Mutating a minibinder against a Sulfolobaceae aspartic protease

An arginine on a loop of the target, a clan AA aspartic protease from Sulfolobaceae, gave this site its most distinctive feature: three aspartates of a 72-residue minibinder gathered around its positive charge. Nothing here was measured, and every structure and binding outcome came from computation.

The target sequence was: MRIKIMIGNIEDWFLVDTGFNGDLIVKTEIFDKIRTKPSDGGEVCVAKDLCFSALQKVVSIDILGRQILCRALWIPELEDNIVGEGALIKAGILLDYKNFTILDP

The starting binder was: HVDMVIIYGGERHEFDLDKLSKDNKPATLAFSAAVRRDIAAGRLRPPAYSADLIEILREFLDILEEELAAIQ

This is the structural model for those sequences.
Amino acid sequence: MRIKIMIGNIEDWFLVDTGFNGDLIVKTEIFDKIRTKPSDGGEVCVAKDLCFSALQKVVSIDILGRQILCRALWIPELEDNIVGEGALIKAGILLDYKNFTILDP
Amino acid sequence: HVDMVIIYGGERHEFDLDKLSKDNKPATLAFSAAVRRDIAAGRLRPPAYSADLIEILREFLDILEEELAAIQ
């Protein structure tokens, strides 16, 4: 499943991956256009025994009409846009307590 | 161009790092100070604010203050 996310004035499609615990992984073009300073993003493992070093930037995004603050990771080896469980929880997409339902993005 | 949008106190706060100036520096610092006071007082709590979200907010405030420090 892919959803459209706005980051500043940039818009792109992101693969929804609830197996990723963080907020976002972004392509190089998007990461370069985010104007906050980069910092160490730690190590991100995409599979057992397959881990990469990341840089990160803090960013605000619009996801399904909800404005949230996120960490955007850049992993040069992957060149992919992924939205993880961290961002979905912050947006309340998976937890709608008022209606006791889980809303898909 | 807006670099970051923070929804805080029921209001939308938009920041364009290129448009920080001595005209808006006092208001931007006041916003940062108000948020830091709320964090110190423990007013930012789950479920609205997780520990990670507070840390992201702190990192953005640090960036704003660093950018503003270059402006006189």

The binder's first strand and nearby loops met that arginine, Arg35, and the target strand carrying Ser60. Its second helix lay across target Val58 and Leu69, bordered by the basic Lys37, Arg71 and Lys90. Each step made one mutation in the best design so far.

The first step was p.Phe60Asn, and from the prediction it would seem to have left affinity far lower. Phe60, on the binder's second helix, had rested against target Thr36, whereas the variant could not be placed reliably. A small amide was probably a poor substitute for the ring's broad nonpolar surface.

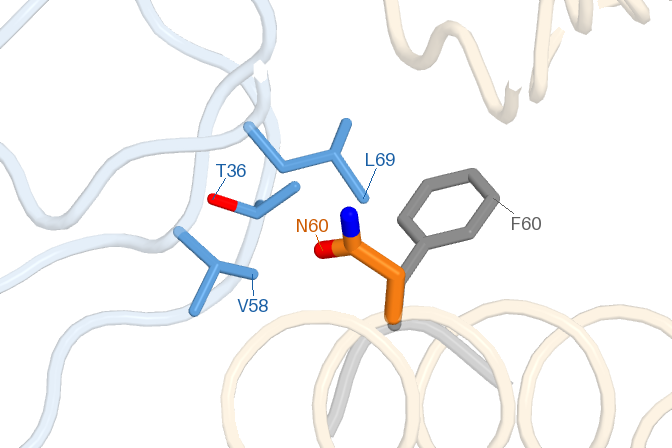
Mutation p.Phe60Asn is overlaid on the earlier pose, with the old side chain gray, the new one orange and target Thr36, Val58 and Leu69 blue. Throughout, dashed lines are the polar contacts of just the one model drawn; some don't hold up in repeat predictions, and the text doesn't count them.

Next, p.Ile56Asp yielded a binder predicted to grip far less firmly than the best design so far. On the same helix, Ile56 had nestled against target Val58, Leu69, Cys70 and Arg71. No trustworthy complex emerged with aspartate, plausibly because burying a charge on that largely nonpolar patch was costly.

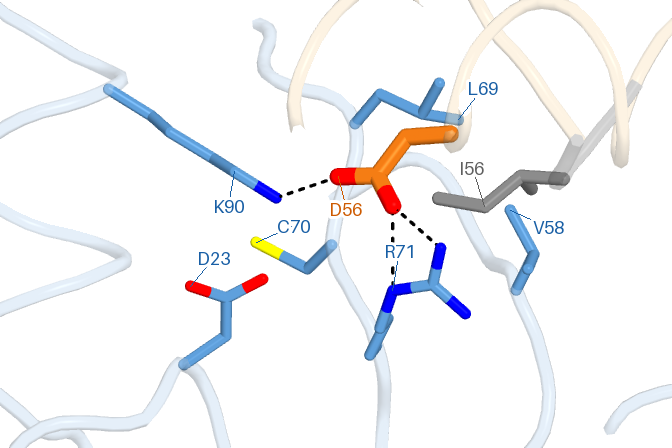
Mutation p.Ile56Asp is shown with target Val58, Leu69, Cys70 and Arg71.

In terms of predicted binding, p.Ile56Leu was a setback. Leucine preserved the size and greasiness of isoleucine, yet its contacts with the same patch could not be established. Moving the branch one carbon outward may have spoiled a close fit.

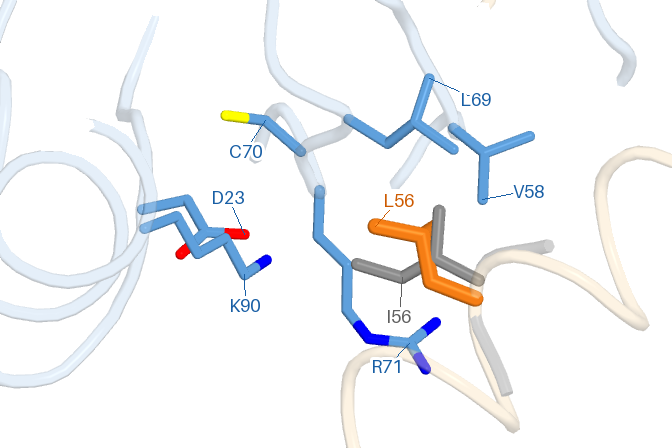
Mutation p.Ile56Leu is overlaid on the earlier pose beside target Val58, Leu69 and Arg71.

The p.Ile56Trp variant's affinity was estimated to be far below that of the best design so far. Again the docking was uncertain. Tryptophan offered ample hydrophobic surface, but its rigid double ring was probably too bulky for the space beside target Val58 and Leu69.

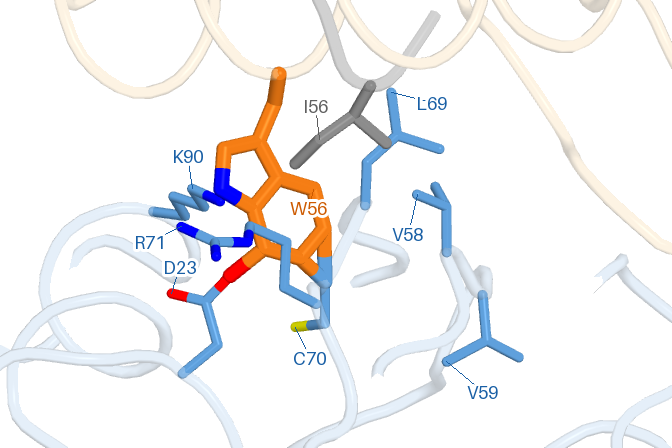
Mutation p.Ile56Trp appears with target Val58, Leu69, Cys70 and Arg71.

Relative to the best design so far, p.Asp3Leu was predicted to bind much worse. Asp3, on the binder's first strand, had lain against target Arg35 and formed a salt bridge with it, a pairing of opposite charges. Leucine could not supply that attraction, which may explain why no convincing arrangement was found.

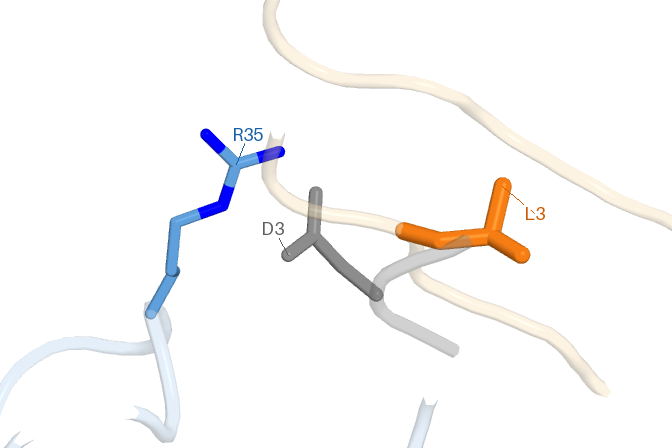
Mutation p.Asp3Leu is overlaid on the earlier pose beside target Arg35.

It would seem that p.Arg12His left computed affinity lower. Arg12, on the binder's second strand, had only grazed target Gln67, and the histidine variant had no dependable placement. So faint a contact did not explain the loss. The starting design remained the best so far.

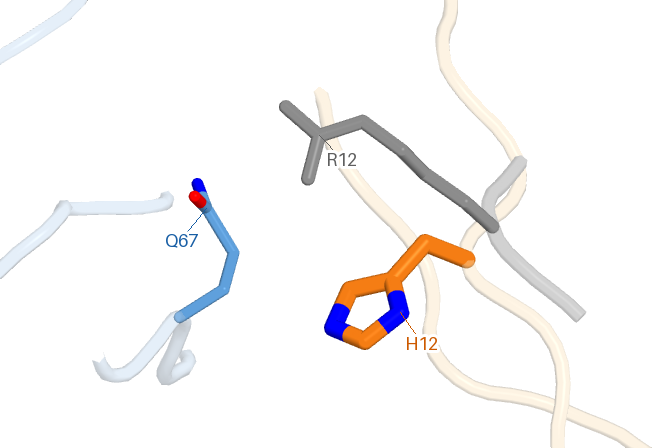
Mutation p.Arg12His is shown with target Gln67.

The mutation p.Leu53Asp yielded a binder expected to grip the target far more firmly. On the second helix, Leu53 had leaned on target Leu69, while Asp53 instead formed a salt bridge with target Lys90. Elsewhere, binder His1 gained packing against target Arg35 and binder Leu17 lost it. Charge pairing apparently mattered more than nonpolar contact at this edge of the patch, and Asp53 was carried forward.

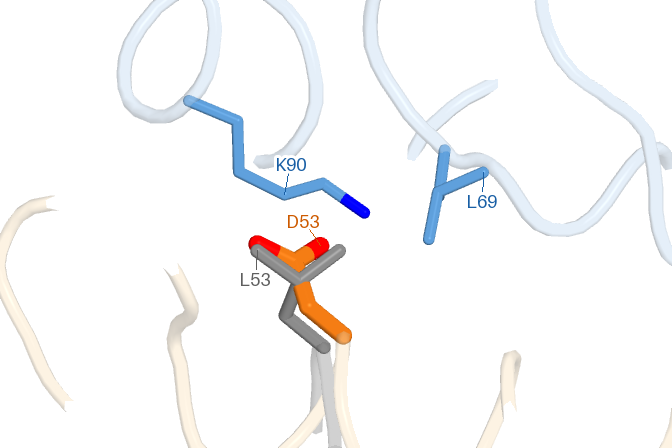
Mutation p.Leu53Asp appears with target Leu69 and Lys90.

In terms of modelled binding, p.Val5His was a large setback. The first strand kept its backbone hydrogen bond to target Ser60, but the side chain traded target Gln67 for Gly8, and binder Met4 lost its hold on target Val58, Val59 and Ser60. New contacts, including a salt bridge from binder Arg12 to target Asp62, did not compensate. The larger ring may have disturbed how the strand sat.

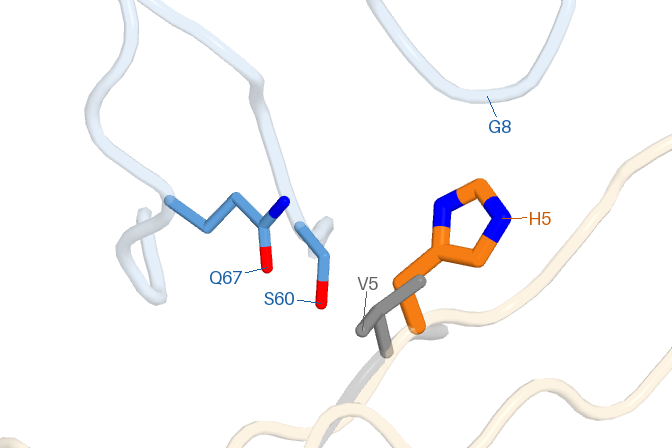
Mutation p.Val5His is shown with target Gly8, Ser60 and Gln67.

The p.Ile63Asn variant's affinity was estimated to be higher than that of the best design so far. Ile63, on the second helix, had touched target Thr36 and Lys37. Asparagine stayed against Lys37 and hydrogen-bonded to its backbone, while binder Glu59 gained a hydrogen bond to target Ser39. Loops often leave backbone groups available, which probably suited an amide here. Asn63 was kept.

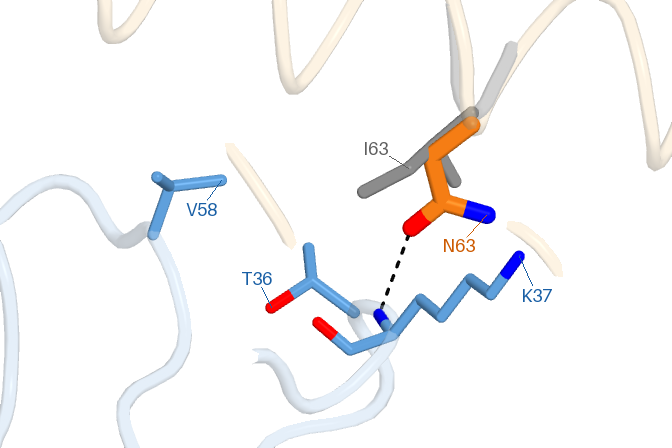
Mutation p.Ile63Asn appears with target Thr36, Lys37 and Val58.

Relative to the best design so far, p.Asp53Glu was predicted to bind about the same. The salt bridge to target Lys90 gave way to packing against Lys90 and Leu69 and a hydrogen bond to the Leu69 backbone. Binder Tyr49 replaced binder Leu57 against that leucine, and binder Glu59 lost its bond to target Ser39. These exchanges seemed to cancel, and Asp53 stayed.

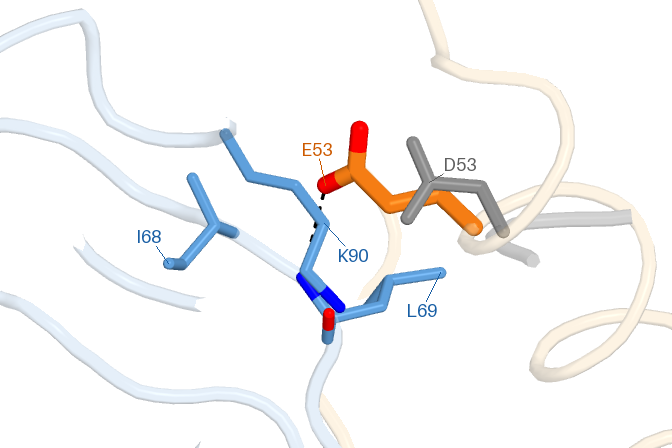
Mutation p.Asp53Glu is shown with target Ile68, Leu69 and Lys90.

It would seem that p.Asp53Lys left predicted affinity lower. Lysine reached target Leu69 but gave up the salt bridge to target Lys90, and binder Glu59 lost its own to target Arg71. A positive charge was probably unwelcome among these basic residues.

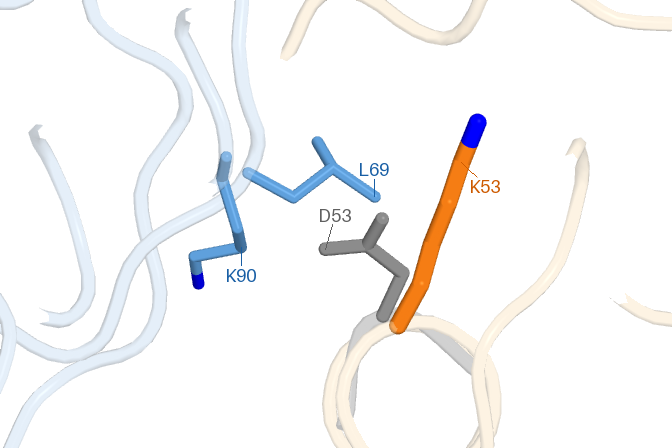
Mutation p.Asp53Lys appears with target Leu69 and Lys90.

The mutation p.Asp3Tyr yielded a binder modelled as gripping far less firmly. Asp3 had pressed against target Arg35, whereas tyrosine merely brushed Arg35 and Asn9. The binder shifted, and its Met4 left target Val58, Val59 and Ser60 for Arg35. Together with the leucine result, this suggested that the position needed a small acidic side chain.

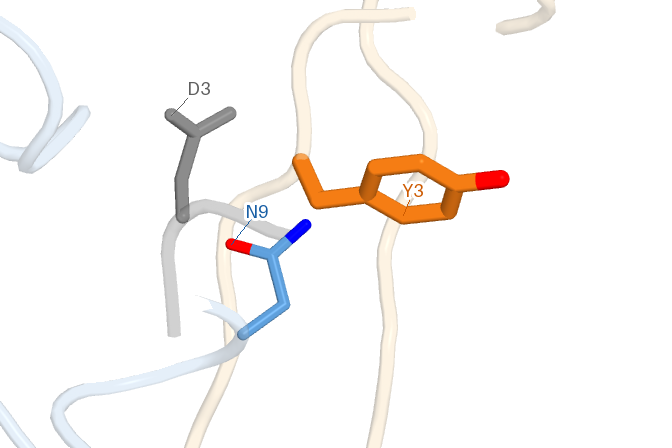
Mutation p.Asp3Tyr is shown near target Asn9, with the old binder overlaid on the new pose.

In terms of computed binding, p.Asp53Asn fell behind the best design so far. Asparagine made only glancing contact with target Leu69 and Lys90, although binder Glu66 gained packing against target Lys37. Because the amide resembled aspartate in shape but lacked its charge, and glutamate had held level, negative charge seemed the useful property.

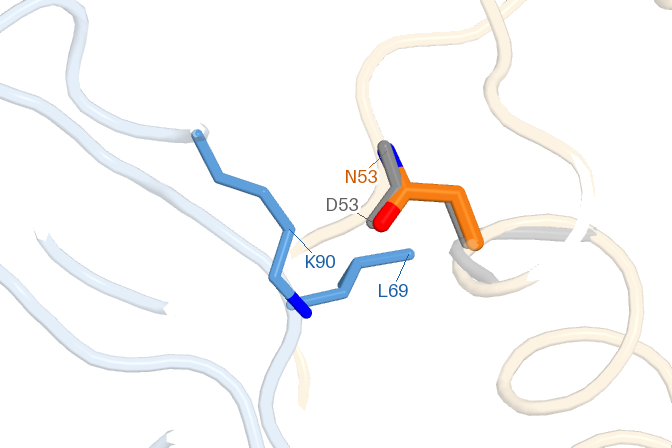
Mutation p.Asp53Asn is shown with target Leu69 and Lys90.

The p.Met4Val variant's affinity was estimated to be far lower. From the first strand, Met4 had stretched over target Val58, Val59 and Ser60, while valine met only target Leu69. The second helix lost contacts too, including the salt bridge from binder Asp52 to target Lys90. Valine was probably too short to fill methionine's place.

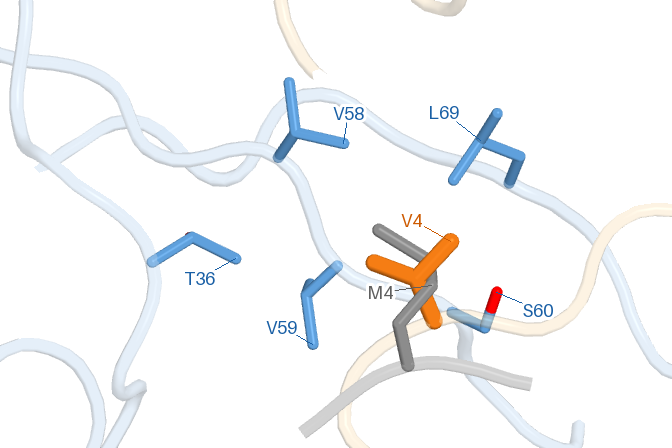
Mutation p.Met4Val appears with target Val58, Val59, Ser60 and Leu69.

Relative to the best design so far, p.Ile56Arg was expected to bind much worse. Isoleucine's snug packing gave way to a complex too uncertain to interpret. A long cation would likely have crowded target Val58 and Leu69 and been repelled by target Arg71.

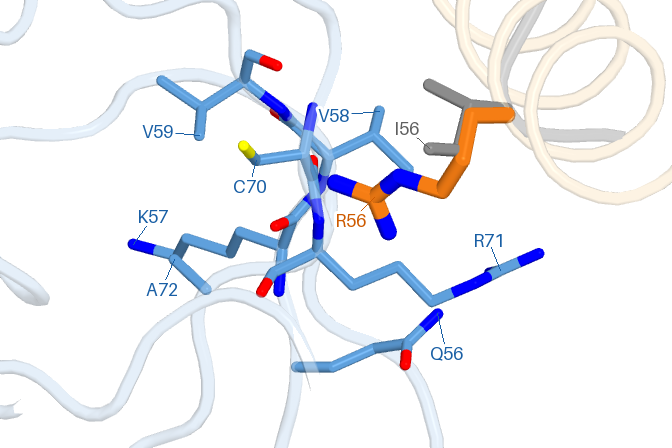
Mutation p.Ile56Arg is overlaid on the earlier pose beside target Val58, Cys70 and Arg71.

It would seem that p.Ile56Asn left modelled affinity far lower. No reliable binding geometry replaced isoleucine's contacts around target Val58 and Leu69. Since asparagine was neutral and modest in size, unwanted charge and bulk could not account for every loss here, and nonpolar shape looked the better explanation.

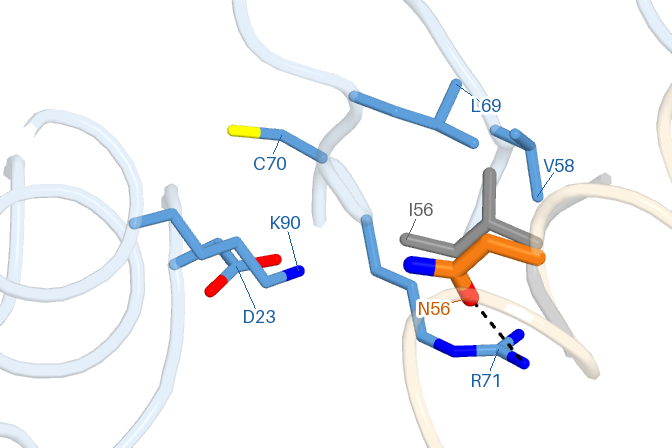
Mutation p.Ile56Asn is shown with target Val58, Leu69, Cys70 and Arg71.

The mutation p.Met4Arg yielded a binder predicted to hold the target far less firmly. Methionine had covered target Val58, Val59 and Ser60, but the arginine variant found no well-defined seat. Length alone was apparently insufficient, perhaps because it brought a positive charge onto the valines and near target Arg35.

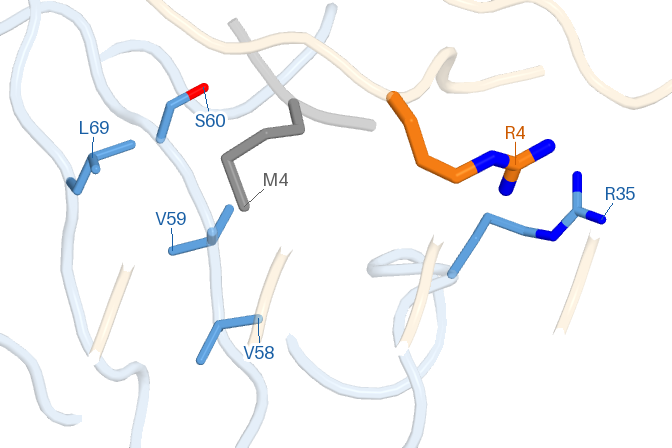
Mutation p.Met4Arg is overlaid on the earlier pose beside target Arg35, Val58, Val59 and Ser60.

In terms of predicted binding, p.Leu17Phe was an improvement over the best design so far. Leu17, in a binder loop, by then lay against target Arg35 and Thr36, and phenylalanine kept both partners, so the contacts alone did not explain the gain. A flat aromatic ring may have fitted the arginine better. Phe17 was kept.

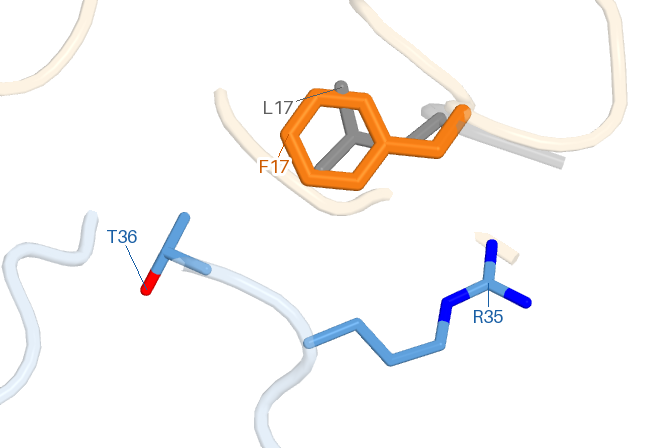
Mutation p.Leu17Phe appears with target Arg35 and Thr36.

The best design overall combined p.Leu53Asp, p.Ile63Asn and p.Leu17Phe. Its interface was modelled with confidence, and it was predicted to bind far better than the start.

Its sequence was: HVDMVIIYGGERHEFDFDKLSKDNKPATLAFSAAVRRDIAAGRLRPPAYSADDIEILREFLDNLEEELAAIQ

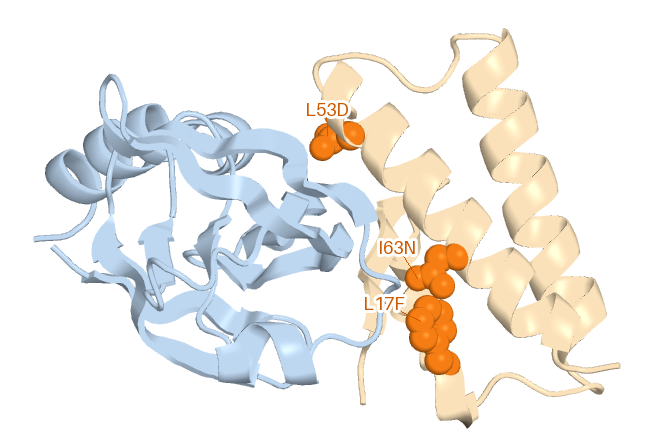
The whole final complex shows the target in pale blue and the binder in pale orange, with side chains that differ from the start as orange spheres.

Taken together, the predictions favored a closely fitted nonpolar center on the binder: isoleucine at 56 against target Val58 and Leu69, a long, uncharged methionine at 4, and phenylalanine at 60 against target Thr36. They also preferred compact valine to histidine at binder position 5, where the backbone bonded to target Ser60.

Around that center, they favored side chains matched to the target's basic rim. These were an acid at binder position 53 near target Lys90, an amide at 63 for the backbone of target Lys37, and aspartate at 3 with an aromatic ring at 17 beside target Arg35. Binder Asp16, Asp18, Asp52, Glu59 and Glu66 added salt bridges, though none was tested by mutation. The changes to avoid, by these predictions, were reshaping binder Ile56 even to leucine, putting polar groups in the center, shortening Met4, removing the negative charge at 3 or 53, and, for unclear reasons, exchanging Arg12 for histidine.